# Nanobody replacements against the divalent-cation tolerance protein CutA

The target is the divalent-cation tolerance protein CutA from Parasphingorhabdus, and the binder is a nanobody.

Target sequence: MTGSLSLIYSTFGSEEEARDVAKTLLLEKLIACANHFPAILSQYEYQGKFHEDREFPVLFKTAPELVKPAGERLLGLHSFDTPAVLHWQVEASNPGYEKWLLGQLIKPPR

Starting nanobody, the first reference: QVQLQESGGGLVQAGGSLRLSCAASGNISDIFYMGWYRQAPGKEREFVAAIFRSGTILYADSVKGRFTISRDNAKNTVYLQMNSLKPEDTAVYYCASNAQTYWGQGTQVTVSS

The predicted pose of the binder on its target:
């Protein structure tokens, strides 16, 4: 098994919050990259009511061993009562990108 | 602002043990994790160990099994128990928080053969 990466997905109520949270995670070396997407329409039921909200998605990139602390930090910074913080592992097709990404984190590769 | 104060460095023979301490003061709520880095003469600073607020722990591969990081929340102090020390562990050890946002002054550890 070669080294793998992890993605974390969350959505925010504003661009300002998304940018501030991403900056904190980057500066703390819990993630190496954050991709900000245009606003989306989120539809859901919560507490018996139907909701439609604009939300701002972010895809965070990190190492599998940092998913737990990065997710916990993200939860602590997030303004929503029940934020989505989802993650999955991926393989990088570009070894140079993988090496760069892991090198930005708390525990860089050897 | 957070202030970090290291202590516990010194001279020890190979195979021996030392315990480093790092006491935090100031805006403690700013700290999400604390850890240790080290720098040997002529080498780049390298990660040693970190402990997160939740209790998650990371170790560098070179120290895993020999070093133990722990925390006393009542004293806002993090410890590094270093066992089975080797000459290659000789370095200045630095306490840091949040990926070196806050930084201690360093404490010398010298392991003689």
């Amino acid at each position: 098994m070669t080294g793998s990466l992890s993605l974390i997905y969350s959505t925010f109520g504003s661009e300002e919050e998304a940018r501030d949270v991403a900056k904190t995670l980057l500066l703390e070396k819990l993630i190496a990259c954050a991709n900000h997407f245009p606003a989306i329409l989120s539809q859901y039921e919560y507490q018996g009511k139907f909701h439609e909200d604009r939300e701002f998605p972010v895809l965070f990139k990190t190492a599998p061993e940092l998913v737990k602390p990065a997710g916990e930090r993200l939860l602590g910074l997030h303004s929503f009562d029940t934020p989505a913080v989802l993650h999955w592992q991926v393989e990088a097709s570009n070894p140079g990108y993988e090496k760069w990404l892991l090198g930005q984190l708390i525990k860089p590769p050897r | 602002q957070v202030q970090l104060q290291e202590s516990g460095g010194g001279l020890v023979q190979a195979g021996g043990s030392l315990r480093l301490s790092c006491a935090a003061s100031g805006n403690i709520s700013d700290i999400f994790y604390m850890g240790w880095y080290r720098q040997a003469p002529g080498k780049e600073r390298e990660f040693v160990a970190a402990i997160f607020r939740s209790g998650t722990i990371l170790y560098a591969d070179s120290v895993k099994g020999r070093f133990t990081i722990s925390r006393d929340n009542a004293k806002n102090t993090v410890y590094l128990q270093m066992n089975s020390l080797k000459p290659e562990d000789t370095a200045v050890y630095y306490c840091a928080s949040n990926a070196q946002t806050y930084w201690g002054q360093g404490t010398q550890v010298t392991v003689s053969s």

Residues are numbered sequentially along each chain as shown. Every structure and every effect on binding reported here was computed with a structure prediction model, and none was measured in a laboratory.

## F32G

The F32G design was a much poorer predicted binder than the starting nanobody, which remained the reference. F32 lies in CDR1, the first of the three variable loops. In the reference its ring rested against the target's L30, P69 and R73, a largely apolar patch beside a positive charge. With glycine, the model no longer settled on a placement for the binder, so no new contacts could be read. Glycine has no side chain to cover that patch, which probably explains the loss.

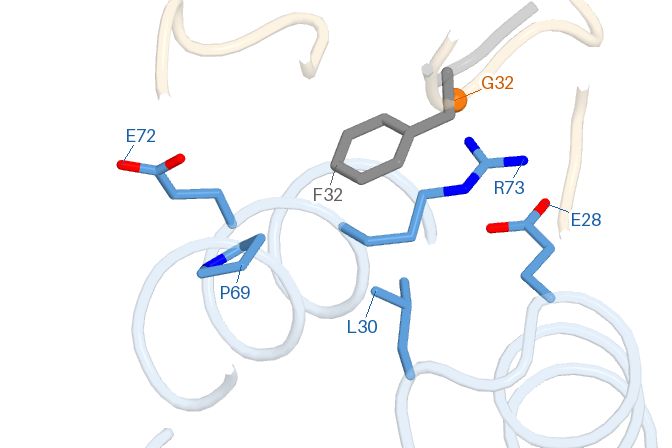
Close-up of F32G, with the old side chain in gray, the new one in orange and the target's E28, L30, P69, E72 and R73 in blue. Dashes in these pictures mark polar contacts in a single prediction; the text follows the consensus of the predictions, so the two can differ.

## F32Y, Y33I and L58F

With F32Y and Y33I in CDR1 and L58F in CDR2, computed binding went down sharply, and the reference stayed as it was. Before the change, F32 covered L30, P69 and R73 of the target. The side chain of Y33 hydrogen-bonded to the backbone of the target's E28 and also touched I106, while L58 lay against L66. None of these contacts could be traced in the new design, whose position on the target was left uncertain. Isoleucine cannot form the hydrogen bond that Y33 made, a plausible contributor, but the three replacements were not separated.

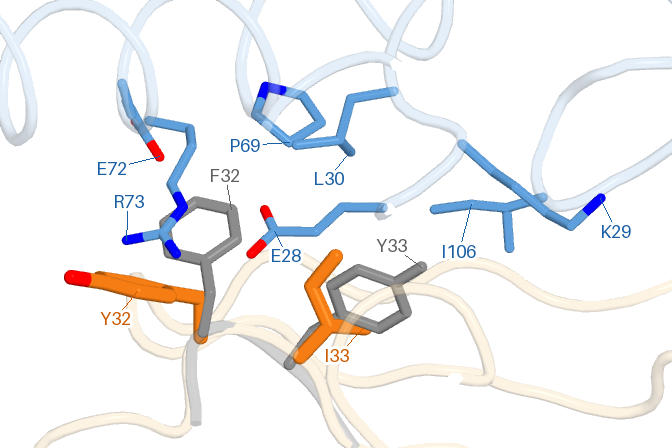
Close-up of F32Y and Y33I, with the variant laid onto the earlier design's pose and the target's E28, K29, L30, P69, E72, R73 and I106 drawn.

## F32I, T56R and N98Q

The design combining F32I, T56R and N98Q was far less likely to bind, by the model, and was not carried forward. In the reference, F32 met L30, P69 and R73, T56 in CDR2 touched P69, and N98 in CDR3 sat against E28, a negatively charged helix residue of the target. The model offered no dependable arrangement for the replacements. Isoleucine keeps the greasy character of position 32 but not its aromatic ring, which may matter here. The shares of T56R and N98Q cannot be told apart from it.

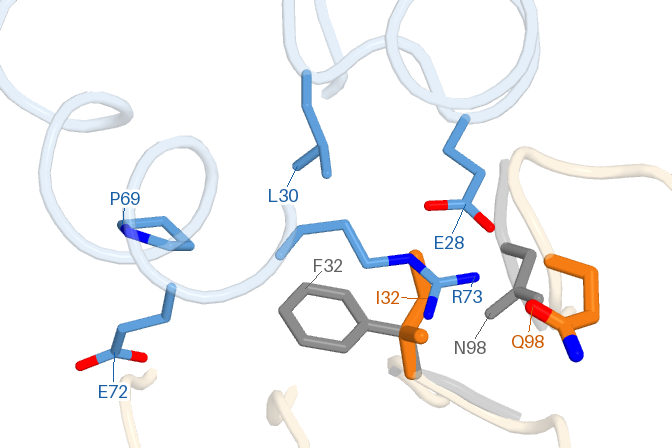
Close-up of F32I and N98Q, with the variant laid onto the earlier design's pose and the target's E28, L30, P69, E72 and R73 drawn.

## N98Y

On its own, N98Y was predicted to impair binding severely, so the reference kept its asparagine. N98 is a small polar CDR3 residue that lay against the target's E28. Once tyrosine took its place, the predicted interface lost its definition, and no contact of the new side chain could be trusted. Tyrosine is much bulkier than asparagine, and a likely reading is that the space beside E28 does not readily admit it.

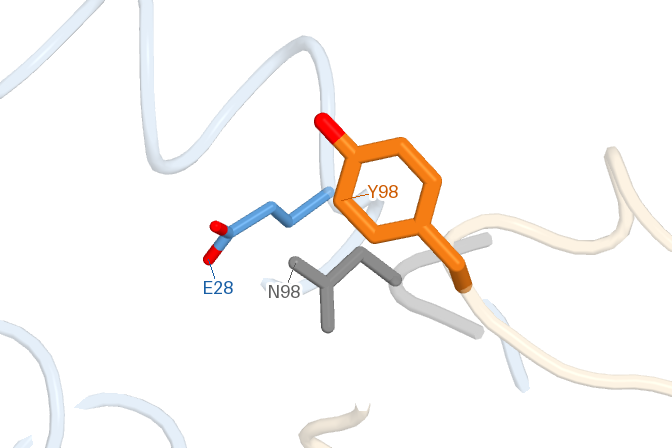
Close-up of N98Y, with the target's E28 drawn.

## F32Y, Y33E and S54R

F32Y, Y33E and S54R together made a much poorer predicted binder, and the reference was unchanged. F32 had covered L30, P69 and R73. Y33 had bonded through its side chain to the backbone of E28 and touched I106, and S54 in CDR2 had hydrogen-bonded to the target's E72. The new design had no reliably placed interface. Glutamate at position 33 would bring a negative charge towards the like-charged E28, a probable handicap. Arginine at 54 could in principle have attracted E72, yet any such benefit did not rescue the combination.

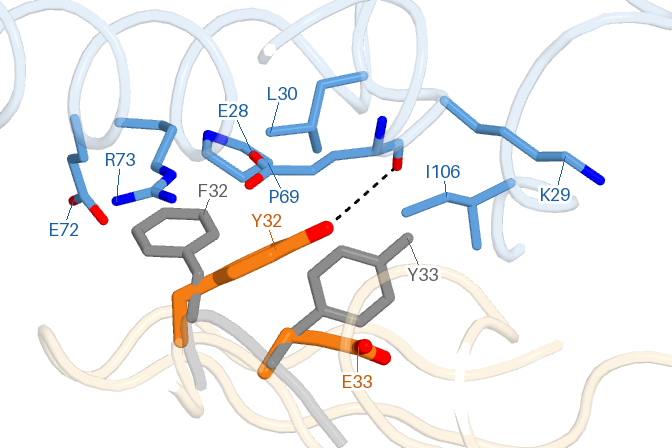
Close-up of F32Y and Y33E, with the target's E28, K29, L30, P69, E72, R73 and I106 drawn.

## Y33F, L58E and Y59I

Computed binding fell heavily for the design with Y33F, L58E and Y59I, which left the reference in place. Y33 had supplied a side-chain hydrogen bond to the backbone of E28 and contact with I106, and L58 had rested on L66. Y59, also in CDR2, had bonded to the target's K107 through its own backbone, so Y59I did not remove the bonding group itself. The model could not fix the new design on the target. Phenylalanine lacks the tyrosine hydroxyl, and glutamate is ill suited to greasy L66. Either could have contributed, but neither was isolated.

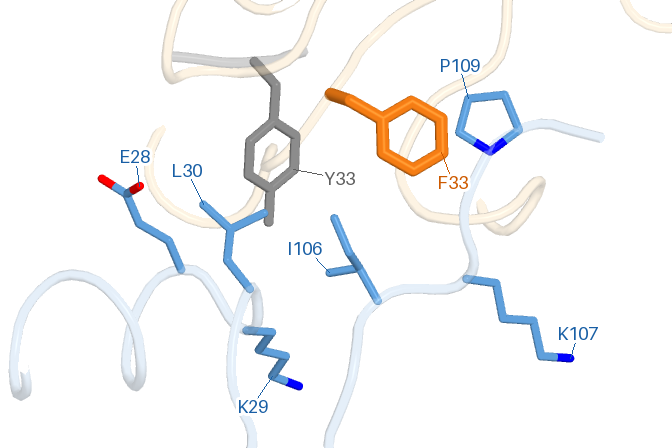
Close-up of Y33F, with the target's E28, K29, L30, I106, K107 and P109 drawn.

## N98R

The single replacement N98R gave a design far less likely to bind, by the model, and the reference retained N98. That asparagine had lain against the target's E28. Arginine carries a positive charge that might have been expected to suit this acidic residue, but no trustworthy docked position emerged. Attraction between opposite charges was evidently not enough in the prediction. The greater length and bulk of arginine may be the obstacle.

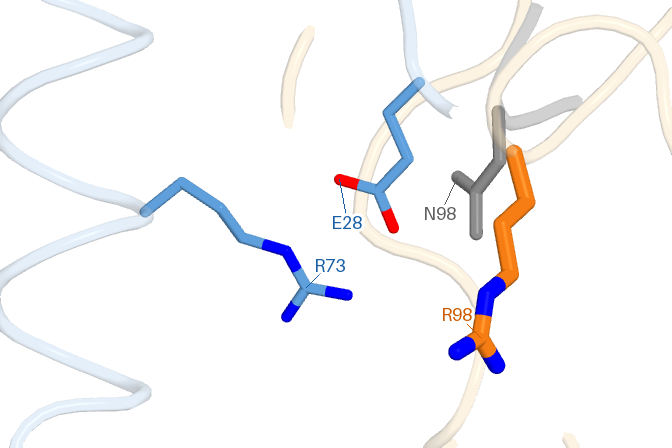
Close-up of N98R, with the variant laid onto the earlier design's pose and the target's E28 and R73 drawn.

## S54A

S54A was predicted to improve binding, and the design carrying it became the new reference. The serine in CDR2 had made a hydrogen bond to the target's E72, on a helix. Alanine cannot make that bond and came only marginally near E72. Elsewhere, N98 gained a hydrogen bond to E28, which may have offset the loss. The local contacts alone do not explain the gain, though they suggest that the bond from S54 was dispensable.

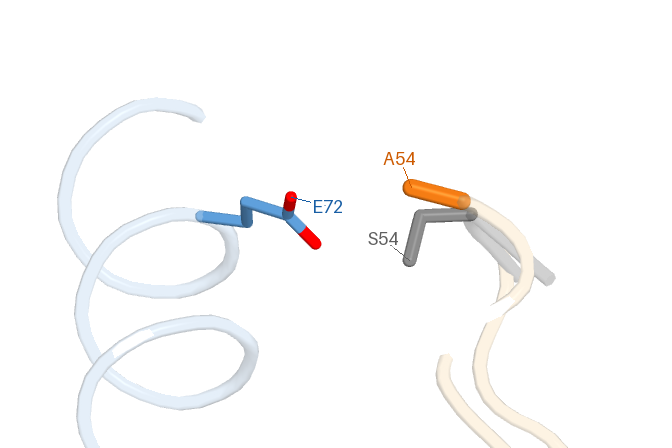
Close-up of S54A, with the target's E72 drawn.

## Y33G, A54M and L58R

Adding Y33G, A54M and L58R to the new reference produced a much poorer predicted binder, and none of the three was kept. In that reference, Y33 held the backbone of E28 by a hydrogen bond and touched L30 and I106. A54 was only marginally in contact with E72, and L58 now rested on the target's E65. No firm position was predicted for the new design. Y33G removed an entire aromatic side chain, a likely source of harm. L58R placed a positive charge near acidic E65 without any visible rescue, and the individual effects remain unknown.

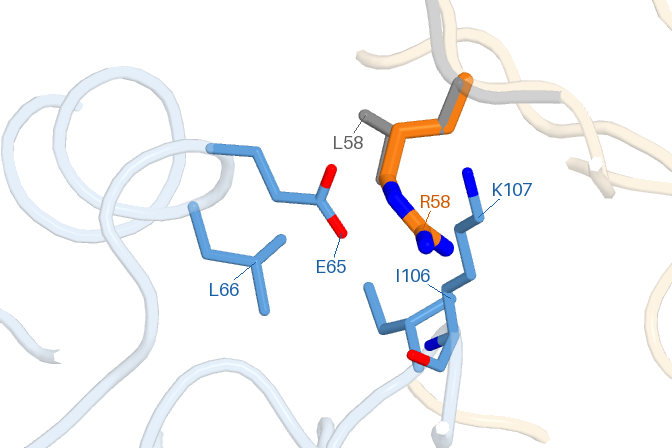
Close-up of L58R, with the variant laid onto the earlier design's pose and the target's E65, L66, I106 and K107 drawn.

## L58G

Replacing L58 with glycine alone was predicted to impair binding severely, so leucine stayed in the reference. L58 is a CDR2 residue whose side chain lay against the target's E65. In the glycine design, the partners had no well-defined arrangement. The probable cause is the loss of an apolar side chain that filled space at this edge of the interface.

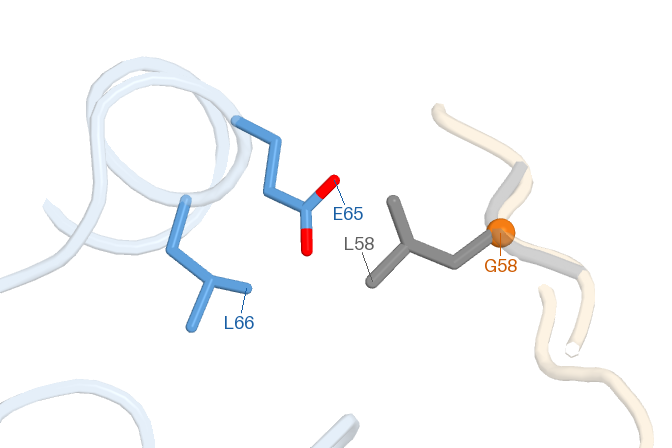
Close-up of L58G, with the variant laid onto the earlier design's pose and the target's E65 and L66 drawn.

## F52V

The F52V design was far less likely to bind, by the model, and the reference was retained. F52, in CDR2, had reached L30, P69 and I106, an apolar group drawn from a helix and two loops of the target. Its valine counterpart could not be placed with any assurance. Valine is also greasy but smaller and not aromatic, so it probably covers too little of this surface.

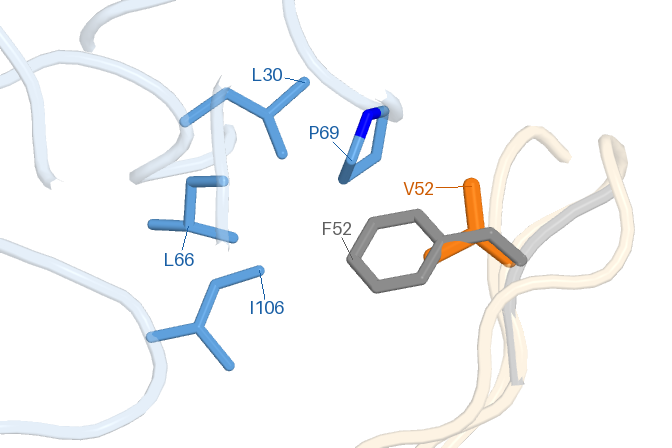
Close-up of F52V, with the variant laid onto the earlier design's pose and the target's L30, L66, P69 and I106 drawn.

## T56A

With T56A as the only change, computed binding dropped steeply, and the reference kept threonine. T56 had touched the target's P69 from CDR2. The prediction for the alanine design was too unsettled to show what replaced that contact. Alanine is smaller than threonine and lacks its hydroxyl, but a single contact with P69 seems a thin explanation for so large a fall.

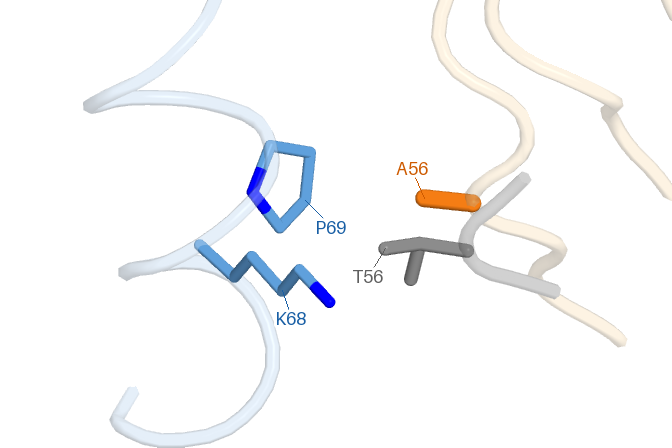
Close-up of T56A, with the target's K68 and P69 drawn.

## D30F, F32L and A54V

D30F, F32L and A54V in one design made a much poorer predicted binder, and the reference did not change. D30, in CDR1, had been at the margin of contact with the target's R73, and A54 similarly with E72. F32 had made broader contact, with L30, P69, E72 and R73. The model reached no clear binding position for the new design. Leucine at 32 is apolar but has no aromatic ring, a possible reason for the fall, although D30F also removed a negative charge near R73.

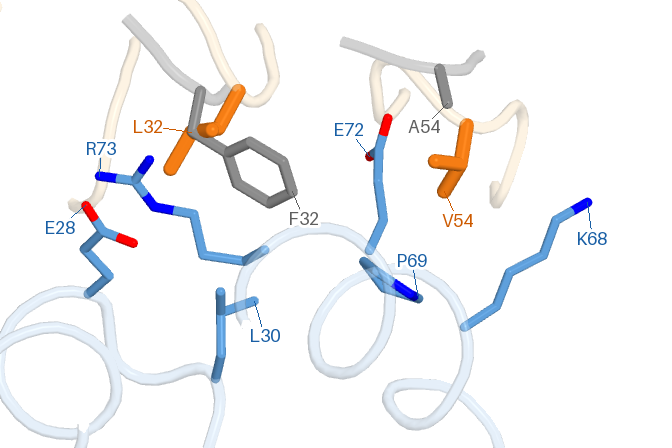
Close-up of F32L and A54V, with the target's E28, L30, K68, P69, E72 and R73 drawn.

## D30S, I57T and A99G

The design with D30S, I57T and A99G was a better predicted binder and became the reference. S30 stayed at the margin of contact with R73, and position 57 in CDR2 had no steady contact with the target before or after. In CDR3, A99 had rested on E28 and K29, whereas G99 only grazed L27, E28 and K29. Other residues shifted: Y33 added contact with the side of E28, and L58 with I106 and K107, while T56 lost P69 and N98 lost its hydrogen bond to E28. The wider reach of L58 may have helped, but no single replacement can be credited.

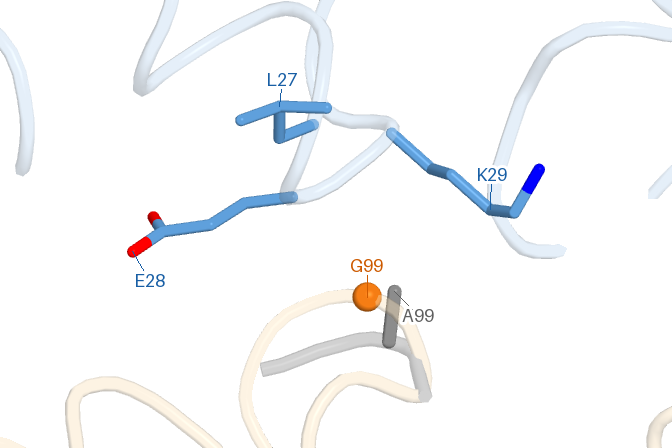
Close-up of A99G, with the target's L27, E28 and K29 drawn.

## M34I

M34I was predicted to improve binding further, and isoleucine entered the reference. Position 34 is in CDR1, but neither methionine nor isoleucine had a steady contact with the target. The contacts therefore do not explain the gain. An indirect effect, through the binder's own packing, is possible.

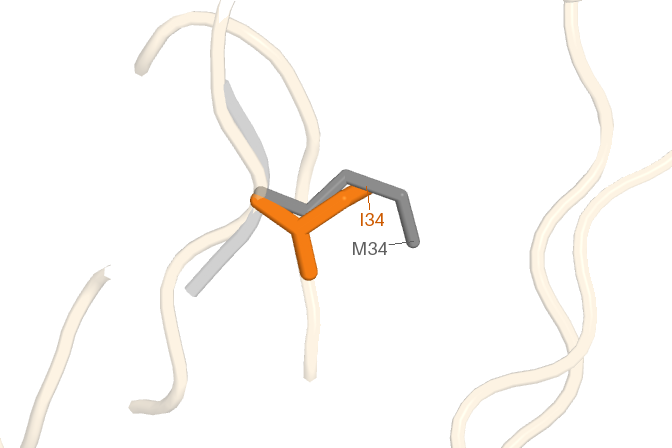
Close-up of M34I, with no target residue close enough to be drawn.

## N98R in the updated reference

Introduced into the updated reference, N98R again lowered computed binding by a large margin, and asparagine was kept. N98 still lay against the target's E28, now without the hydrogen bond seen earlier. The arginine design once more lacked a convincing predicted interface. As before, opposite charge did not compensate, which fits the idea that a long side chain is poorly accommodated here.

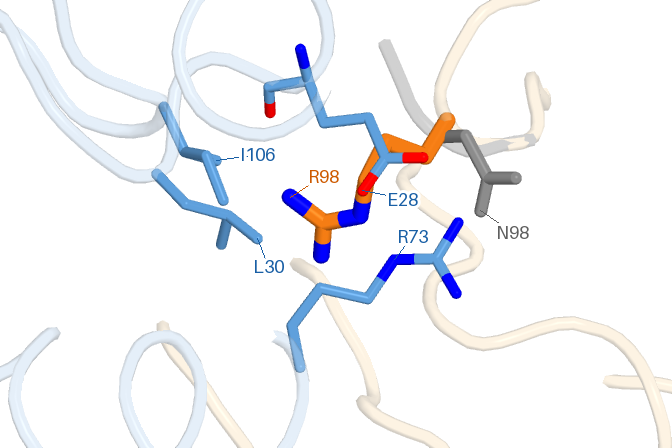
Close-up of N98R, with the variant laid onto the earlier design's pose and the target's E28, L30, R73 and I106 drawn.

## A54D, N98G and Q100E

A54D, N98G and Q100E together gave a design far less likely to bind, by the model, and the reference stood. This time the new contacts could be examined. D54 came up against E72, two negative charges side by side. G98 kept only a faint contact with L27 and E28, where N98 had rested on E28. E100, at a CDR3 position previously without steady contact, formed a salt bridge with the target's K29. Repulsion between D54 and E72 may have outweighed that new attraction, though N98G could also have contributed.

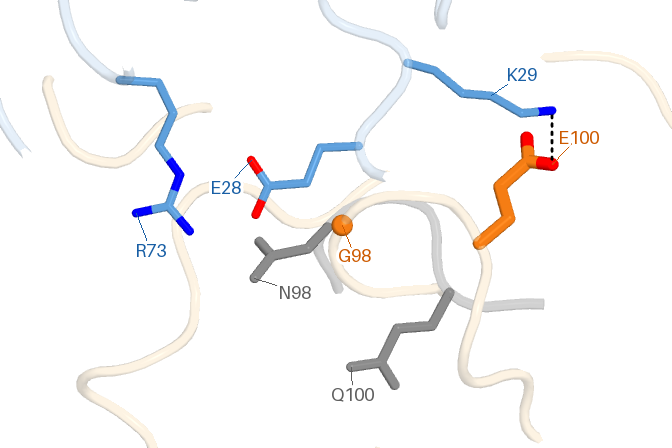
Close-up of N98G and Q100E, with the target's E28, K29 and R73 drawn.

## Y33G

Y33G as a lone replacement was predicted to impair binding severely, and the reference kept its tyrosine. Y33 had combined a side-chain hydrogen bond to the backbone of E28 with contact against E28 and I106. With glycine, the binder's placement became indeterminate. Glycine can supply neither the hydrogen bond nor the aromatic surface, which plausibly accounts for the result.

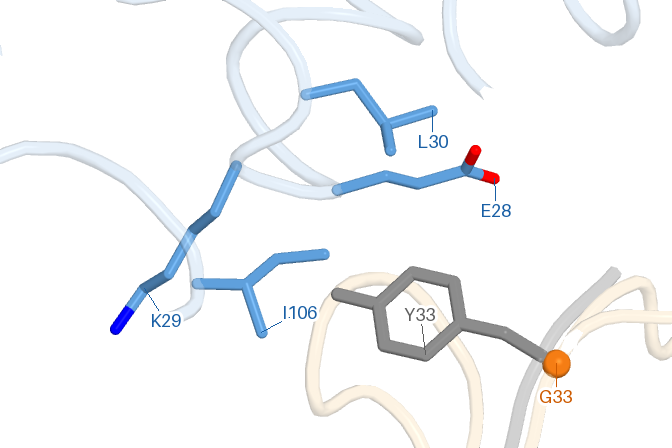
Close-up of Y33G, with the variant laid onto the earlier design's pose and the target's E28, K29, L30 and I106 drawn.

## The best design

The best predicted binder was the design completed by M34I, which also carried S54A, D30S, I57T and A99G. By the model, it was far more likely to bind than the starting nanobody.

Final sequence: QVQLQESGGGLVQAGGSLRLSCAASGNISSIFYIGWYRQAPGKEREFVAAIFRAGTTLYADSVKGRFTISRDNAKNTVYLQMNSLKPEDTAVYYCASNGQTYWGQGTQVTVSS

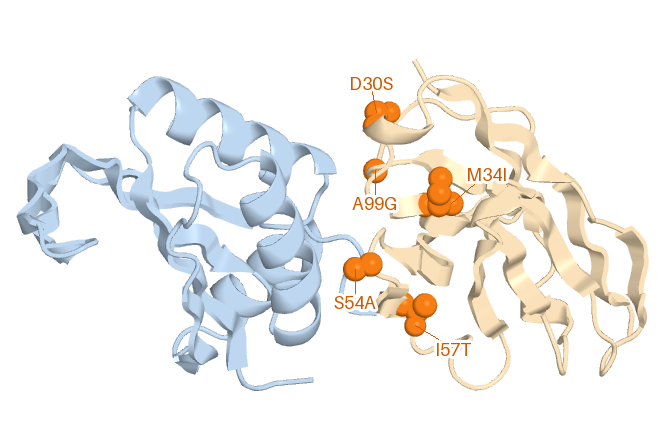
The whole final complex, with the target in pale blue, the binder in pale orange and the side chains that differ from the start shown as orange spheres.

## What this target wants from a binder

The predictions favor an aromatic, apolar centre. F32 and F52 cover L30 and P69 of the target, with F32 also reaching E72 and R73, and F52 reaching I106. Phenylalanine is the side chain to keep at both positions: F32G and F52V were each harmful alone, while tyrosine, isoleucine and leucine at 32 were tried only in poor combinations.

Y33 should remain tyrosine, which joins a hydrogen bond to the backbone of E28 with contact against I106. Glycine there was harmful alone, and the other substitutes fared badly in company. At 58, leucine is favored beside E65, I106 and K107. Glycine was harmful alone, and phenylalanine, glutamate and arginine appeared only in poor combinations.

Beside E28, the predictions favor asparagine at 98 and warn against tyrosine or arginine. Glutamine and glycine are doubtful, since neither was tested alone. Near E72, a small, uncharged alanine at 54 is preferred. An acid there risks repulsion, and larger side chains have no support so far. Threonine at 56 is best kept, although its contact with P69 disappeared in a better design, so its role is unclear.

F47, touching I106 and K107, and D61, in salt bridges with K107 and R110, complete the modelled interface, as does the backbone bond from Y59 to K107. F47 and D61 were never varied, and Y59 was changed only in combination. R53 lies close to the like-charged R73, an untested weak point. Finally, M34I shows that a position without target contact can still affect predicted binding, so contacts alone are an incomplete guide.